# Binder mutations at the surface of a DksA/TraR zinc finger protein

The target is a zinc finger DksA/TraR C4-type domain-containing protein from Actinomycetes.

Target sequence: MTVLASSPSMDDIGRLLQQRYEEAVEQVRLEALARAELHVTLQGPGDVADAGLLISESAQQELVSAALREQLQRLEAALERWSAGTLGTCESCGGQIPPGRLEIMPWATHCVPCQGTAGRNR

Starting binder sequence: SAEEQRAANIKALKLLLELRKAKSINEKIELTKQIADLLSNPKVRKMAEDAVETLEEYRKQPPSIMLMLYIKPLVEKLIEVIADDVFKQQQ

Structure prediction before any mutation:
């Protein structure tokens, strides 16, 4: 299968969205379990020098946790757009988001020109 | 040439889908290297090369659930940035 060889249907995109949503839910669940295990480790006896390393790992883990939750939220919003029949319509210009872009990023809200053209300074 | 770059862009998009499916860190590293070689945008190519270095550092660590969770957002961000760059060039 190539991204540009054929266009996936909206039903195909909806199934992809559901799959990505379920994966994101599982990743958030796994991160929460891993975070709980780190918390138990920090409460263990005797490793004051390692507390600094574990605090650094906790900060990194918070960044990962935020990224996973953000992805989950994007996928939830994309499923709502799909159900409403507005998935694949650019939010800025109303044009079609290319099907190949949706295959890679089914949560996309903007066509390619609108996504990047005004945002060069960002 | 523009035709050679269009062919490279199509190949890069196919490799992004393979990268998302890749299960091992060795596969992710190899695919990211191949993708980086296909990119014409030097800033995006450097990001891909930096991601390879990060993945190679992670490969030195024992496998774990936490390592997997660190790698996933890195790979997804890489896919998004590269895909946006490639699709922009196809305009």
């Amino acid at each position: 299968m190539t991204v540009l060889a054929s266009s996936p249907s909206m039903d195909d995109i909806g199934r992809l969205l559901q799959q990505r949503y379920e994966e994101a839910v599982e990743q958030v669940r796994l991160e929460a379990l891993a975070r709980a295990e780190l918390h138990v480790t920090l409460q263990g006896p005797g490793d004051v020098a390692d507390a600094g390393l574990l605090i650094s790992e906790s900060a990194q883990q918070e960044l990962v946790s935020a990224a996973l939750r953000e992805q989950l939220q994007r996928l939830e919003a994309a499923l709502e757009r799909w159900s409403a029949g507005t998935l694949g319509t650019c939010e800025s210009c109303g044009g079609q988001i290319p099907p190949g872009r949706l295959e890679i990023m089914p949560w996309a809200t903007h066509c390619v020109p609108c996504q990047g053209t005004a945002g060069r300074n960002r | 040439s523009a035709e050679e770059q269009r062919a490279a862009n199509i190949k890069a998009l196919k490799l992004l889908l393979e990268l998302r499916k890749a299960k091992s860190i060795n596969e992710k590293i190899e695919l990211t290297k191949q993708i980086a070689d296909l990119l014409s945008n030097p800033k995006v190519r450097k990001m891909a090369e930096d991601a390879v270095e990060t993945l190679e550092e992670y490969r030195k660590q024992p496998p774990s659930i936490m390592l997997m969770l660190y790698i996933k957002p890195l790979v997804e961000k890489l896919i998004e940035v590269i895909a946006d760059d490639v699709f922009k060039q196809q305009q």

All structures here are computed, so every effect on binding is a prediction rather than a measurement.

## Trial 1: Tyr70→Arg

Tyr70→Arg, in binder helix 4, improves predicted binding. Tyrosine lies against target Gln60 and Val64; arginine keeps both contacts and adds a hydrogen bond to Gln60. Its long stem and polar tip may suit this partly polar surface, although binder Ile10 also gains contact with target Met1. The variant becomes the working design.

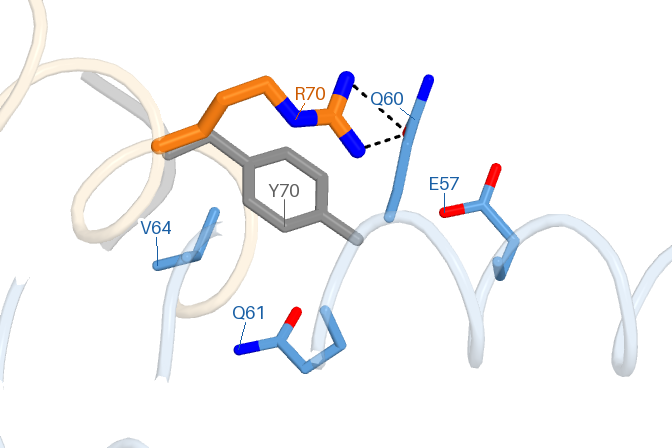
Tyr70→Arg beside target Gln60 and Val64, with the old side chain gray, the new one orange and target residues blue. These views use one predicted model apiece and draw its polar contacts as dashes; the text follows the consensus of the predictions, so the two can differ.

## Trial 2: Glu30→Lys/Arg70→Phe

Glu30→Lys/Arg70→Phe greatly reduces predicted binding. Binder position 30, in helix 2, has no stable target contact with either side chain. Phe70 touches target Val64 but loses Gln60, having no group to keep the hydrogen bond. That loss may contribute, but so may the charge reversal within the binder. Neither mutation is kept.

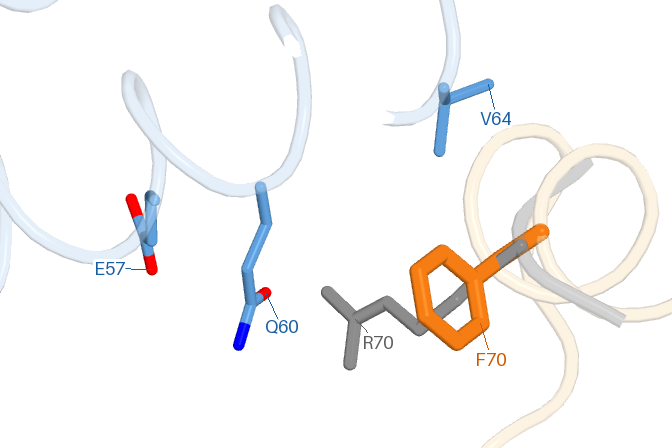
Arg70→Phe with target Glu57, Gln60 and Val64.

## Trial 3: Glu80→Ile/Gln90→Ala

The helix 4 pair Glu80→Ile/Gln90→Ala is predicted to destabilize the complex severely and is set aside. In the working design, Glu80 forms a salt bridge with target Arg74, hydrogen-bonds to Trp107 and touches Met105, while binder Gln90 meets target Met1. The variant cannot be placed reliably on the target. Isoleucine's inability to make glutamate's polar interactions is a plausible cause, though not an isolated one.

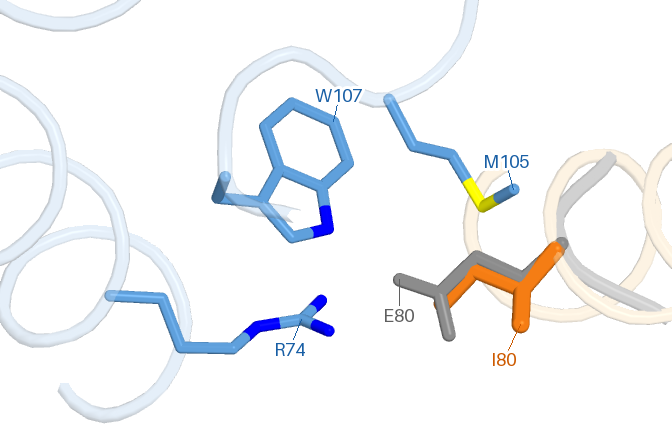
Glu80→Ile overlaid on the earlier design's pose, near target Arg74, Met105 and Trp107.

## Trial 4: Phe87→Asp

Predicted binding is essentially unchanged by Phe87→Asp, late in helix 4. The ring contacts target Met1, Gly100, Arg101, Ile104 and Val112. Aspartate retains Val112 and forms a salt bridge with Arg101, so charge pairing may compensate for the lost nonpolar contact. The working design keeps Phe87.

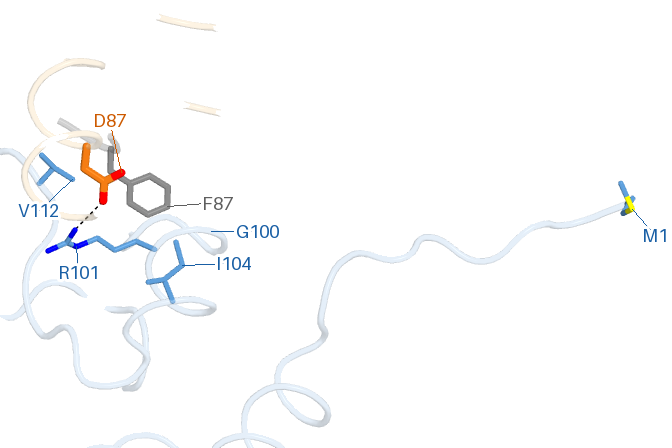
Phe87→Asp among target Met1, Gly100, Arg101, Ile104 and Val112.

## Trial 5: Asp84→Tyr/Phe87→Leu

With Asp84→Tyr/Phe87→Leu, predicted binding falls sharply. Binder Asp84, a helical turn from Phe87, had formed a salt bridge with target Arg101. Removing both the charge and the ring that engage this arginine may explain the result, but the variant's placement is too uncertain to assign new contacts. The pair is dropped.

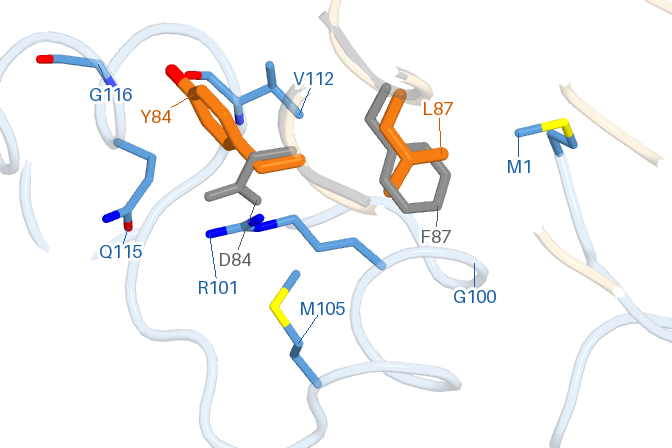
Asp84→Tyr/Phe87→Leu superimposed on the earlier design's pose, near target Arg101, Val112 and Gln115.

## Trial 6: Arg20→Asn/Pro73→Val

Arg20→Asn/Pro73→Val is predicted to stabilize the complex. In helix 1, Asn20 preserves a hydrogen bond to the backbone of target Ile104 while removing a positive charge close to the target's own Arg20. In helix 4, Val73 touches target Ala67 and Leu68, as proline did, but has the backbone NH that proline lacks and may permit a more regular helix.

Binder Leu16, Leu17 and Ile65 also gain contacts with target Ile104, Glu103 and Leu30, respectively. This trial alone cannot divide the credit, and both mutations enter the working design.

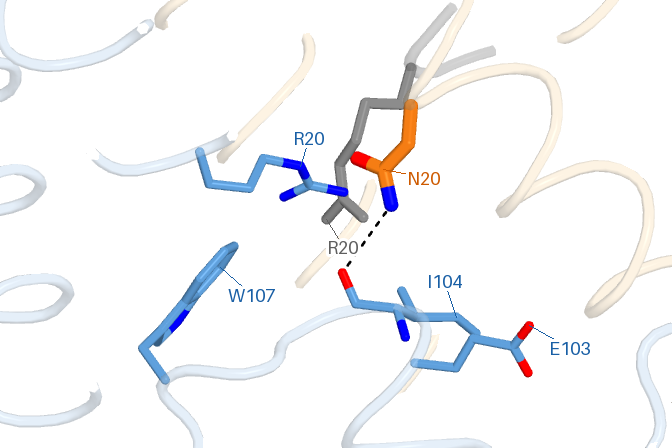
Binder Arg20→Asn near target Arg20, Glu103, Ile104 and Trp107.

## Trial 7: Met66→Arg/Met68→Ala

Met66→Arg/Met68→Ala, in helix 4, leaves predicted binding about the same. Arg66 maintains methionine's contact with target Gln61 and adds a salt bridge to Glu57, while Ala68 gives up a marginal contact with target Leu30. The new ion pair may barely repay the cost of taking its charges from water. Both methionines stay.

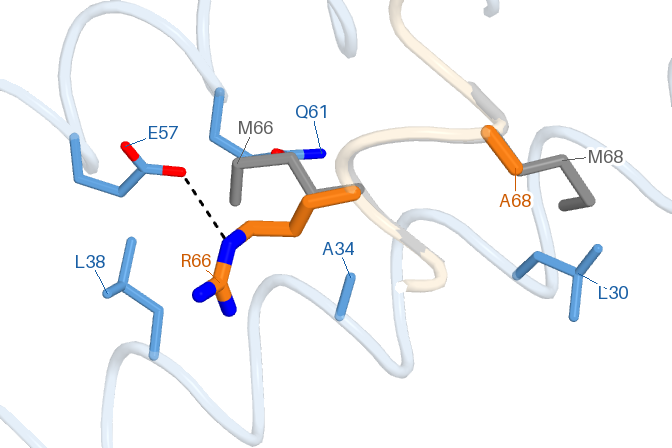
Met66→Arg/Met68→Ala with target Leu30, Glu57 and Gln61.

## Trial 8: Met66→Gln/Asp84→Gln

Met66→Gln/Asp84→Gln has little net effect on predicted binding and is not adopted. Gln66 touches target Ala34 as well as Gln61. Gln84 exchanges the salt bridge to target Arg101 for a hydrogen bond, makes another to the Val112 backbone and reaches Gln115. Neutral polar interactions may therefore be able to stand in for the charge.

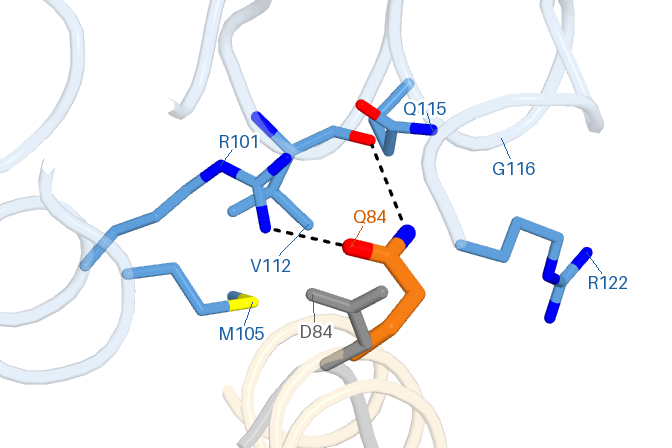
Asp84→Gln beside target Arg101, Val112 and Gln115.

## Trial 9: Val73→Leu

Val73→Leu reduces predicted binding. Leucine keeps target Ala67 and Leu68 and extends to Val64, but binder Arg70 loses contact with target Gln60. The longer side chain may shift how helix 4 sits, costing more than the extra contact provides. Val73 is retained.

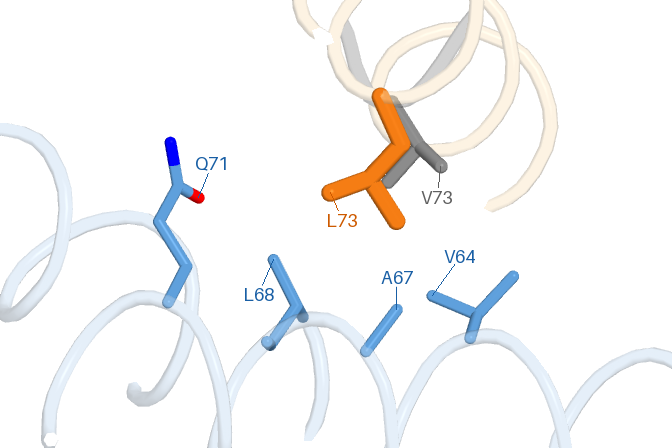
Val73→Leu facing target Val64, Ala67, Leu68 and Gln71.

## Trial 10: Met66→Leu

After Met66→Leu, predicted binding holds steady. Leucine preserves the contact with target Gln61 and adds Ala34, suggesting that a little more nonpolar contact is worth little here. The working design is unaltered.

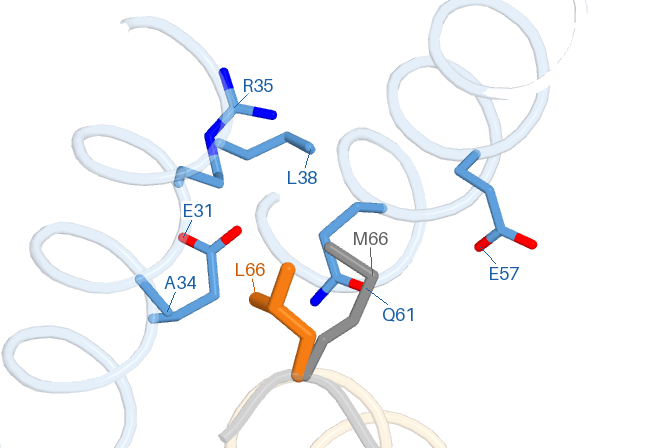
Met66→Leu near target Ala34, Glu57 and Gln61.

## Trial 11: Asn20→Arg

The reversion Asn20→Arg leaves predicted binding effectively unchanged. The hydrogen bond to the backbone of target Ile104 persists, and the positive charge again lies near target Arg20. Since restoring that charge costs little, Pro73→Val probably supplies most of the gain in trial 6. Asn20 remains in place.

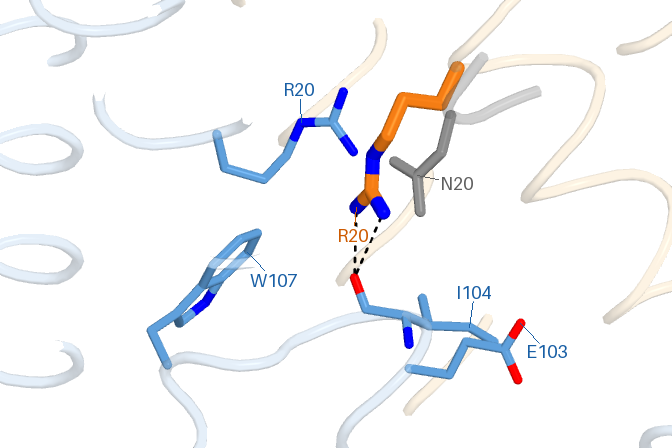
Binder Asn20→Arg beside target Arg20 and Ile104.

## Trial 12: Leu17→Tyr/Leu69→Phe

Leu17→Tyr/Leu69→Phe is predicted to destabilize the complex strongly. In helix 1, Tyr17 touches target Val3 instead of Glu103 and Ile104. In helix 4, Phe69 retains leucine's target partners Gln27, Leu30, Glu31 and Leu68. Binder Leu16 and Ile65 lose target Ile104 and Leu30, respectively, so either ring may be displacing its neighbors. Both leucines are kept.

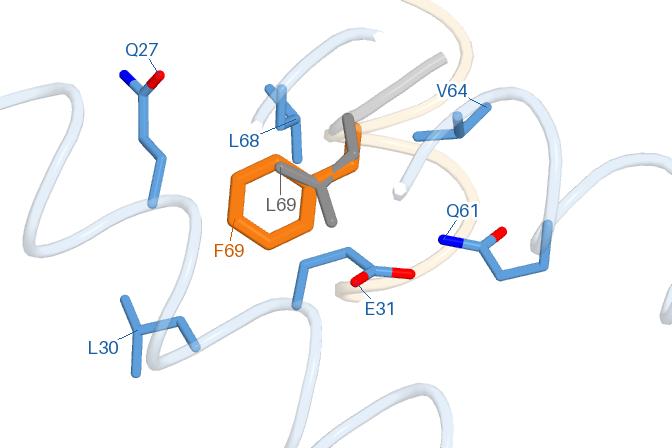
Leu69→Phe among target Gln27, Leu30, Glu31 and Leu68.

## Trial 13: Ile65→Phe/Phe87→Tyr

Ile65→Phe/Phe87→Tyr, in helix 4, causes a large drop in predicted binding. Phe65 still meets target Leu30 and Ala34, but binder Leu69 loses its contact with that leucine. Tyr87 hydrogen-bonds to the backbone of target Gly100 and Arg101 while losing Ile104. Disturbed nonpolar packing at either site may outweigh the new bonds, and the pair is discarded.

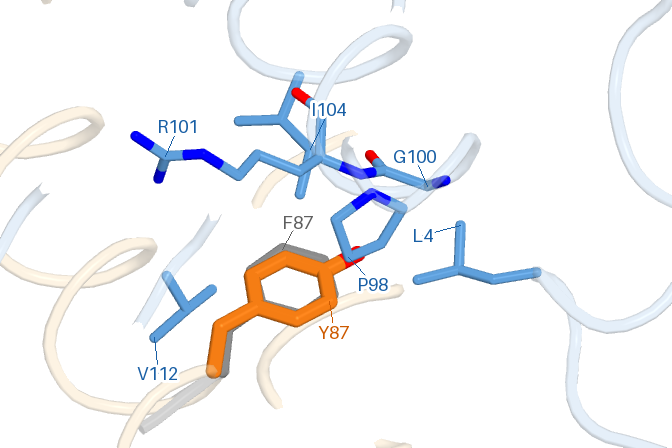
Phe87→Tyr with target Gly100, Arg101, Ile104 and Val112.

## Trial 14: Leu13→Tyr

Leu13→Tyr, in helix 1, makes no appreciable difference to predicted binding. Leucine only grazes target Ile104, whereas tyrosine rests against Gly100 and Ile104 and hydrogen-bonds to Glu103. The contacts do not explain the lack of a gain. Leu13 stays.

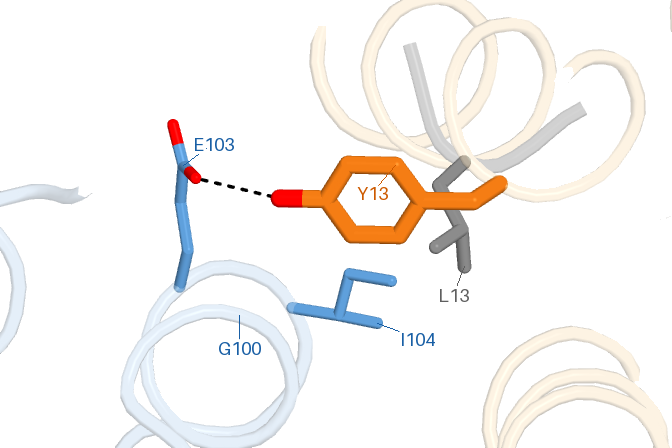
Leu13→Tyr near target Gly100, Glu103 and Ile104.

## Trial 15: Arg70→Tyr

With the reversion Arg70→Tyr, predicted binding is about the same. In the working design, Arg70 now forms a salt bridge with target Glu57 and touches Gln60; tyrosine lies against Gln60 and Val64. Arginine's advantage in trial 1 thus appears to depend on the surrounding sequence. Arg70 is carried forward.

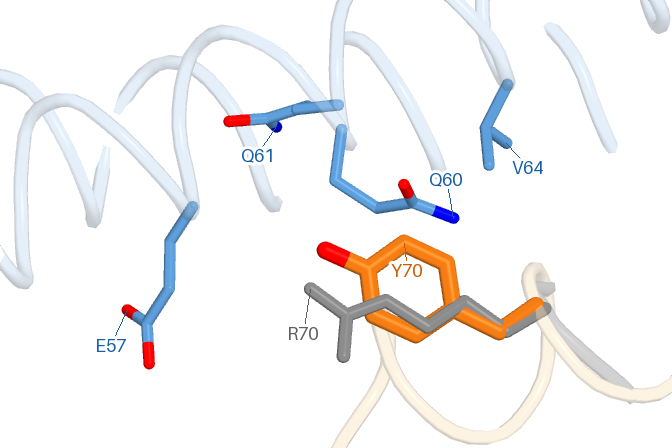
Arg70→Tyr beside target Glu57, Gln60 and Val64.

## Trial 16: Leu13→Lys/Leu69→Arg

Leu13→Lys/Leu69→Arg sharply reduces predicted binding and is not kept. Lys13, like leucine, only brushes target Ile104. Arg69 retains target Leu30 and Glu31 and gains Val64, but loses Gln27 and Leu68 and forms no salt bridge. An unpaired charge among nonpolar side chains is a likely penalty, although Lys13 may contribute.

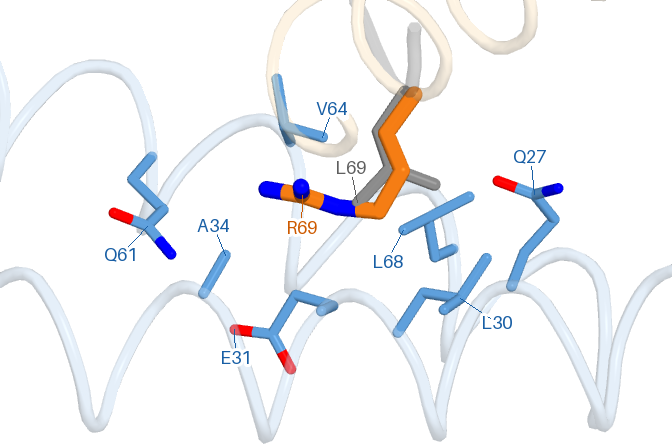
Leu69→Arg among target Gln27, Leu30, Glu31, Val64 and Leu68.

## Trial 17: Met66→Lys

Met66→Lys is predicted neither to stabilize nor to destabilize the complex appreciably. Lysine keeps target Gln61 and pairs with Glu57, while binder Ile65 loses target Ala34. As with arginine at position 66, the salt bridge brings no evident benefit, and Met66 remains.

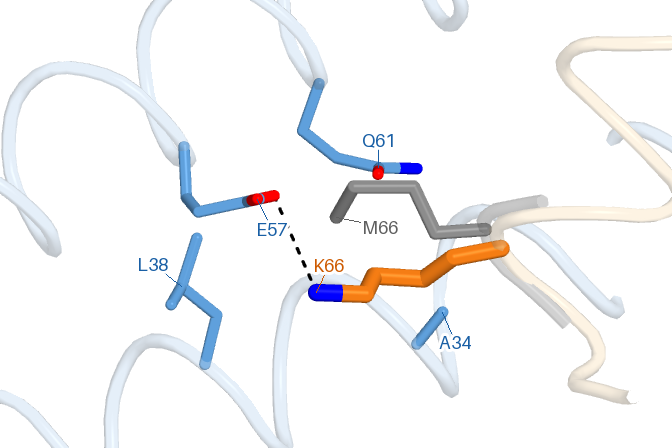
Met66→Lys with target Ala34, Glu57 and Gln61.

## Trial 18: Leu13→Phe/Phe87→Val

With Leu13→Phe/Phe87→Val, predicted binding is greatly reduced. Phe13 settles against target Gly100 and Ile104, but Val87 loses Gly100, Arg101 and Ile104, retaining only Val112. Binder Asn20 also loses its hydrogen bond to the target backbone. Because position 13 tolerates tyrosine, the likelier cause is valine, which offers neither phenylalanine's reach nor aspartate's charge. Neither mutation is adopted.

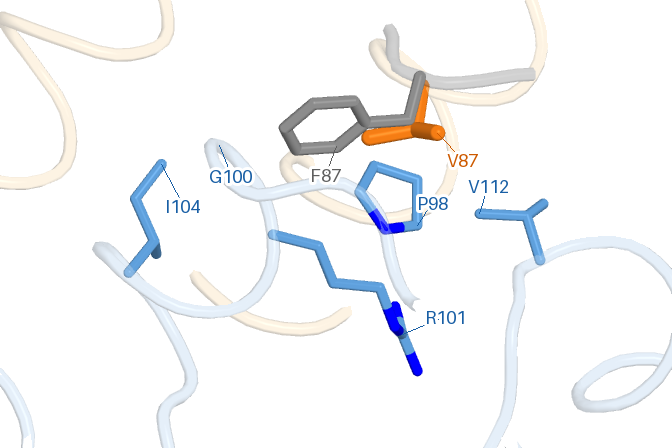
Phe87→Val near target Gly100, Arg101, Ile104 and Val112.

## The final design and what the target favors

The best design overall is that of trial 6, carrying Arg20→Asn/Tyr70→Arg/Pro73→Val. Its predicted binding is greatly improved over the start, and its interface is modeled with confidence.

Final binder sequence: SAEEQRAANIKALKLLLELNKAKSINEKIELTKQIADLLSNPKVRKMAEDAVETLEEYRKQPPSIMLMLRIKVLVEKLIEVIADDVFKQQQ

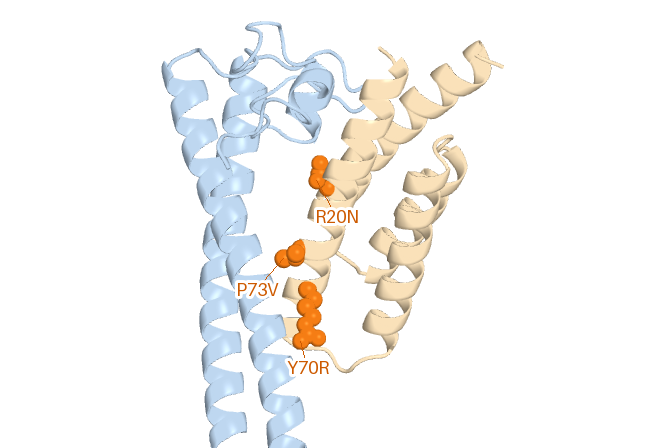
The final complex, with the target pale blue, the binder pale orange and side chains that differ from the start as orange spheres.

The predictions favor an interface carried mainly by binder helix 4, with aliphatic side chains against the target's helices: Ile65 on target Leu30 and Ala34, Leu69 between target Leu30 and Leu68, and a compact Val73 on target Ala67 and Leu68. Farther along, they favor an acidic Glu80 opposite target Arg74, an acidic or hydrogen-bonding residue at 84 for target Arg101, and Phe87 across target Gly100, Arg101, Ile104 and Val112, with aspartate a comparable alternative. Helix 1 adds nonpolar contacts and a backbone hydrogen bond at target Ile104.

There is latitude elsewhere in the final binder. Position 66 accepts nonpolar, polar and positive side chains, 70 arginine or tyrosine, 20 asparagine or arginine, and 13 leucine or tyrosine. Extra contacts at these sites do not by themselves improve predicted binding.

The predictions disfavor leucine, and probably proline, at binder position 73. Paired mutations, whose individual effects remain uncertain, also argue against aromatic rings at 17, 65 and 69, arginine at 69, phenylalanine at 70, isoleucine at 80, tyrosine at 84, and leucine, valine or tyrosine at 87.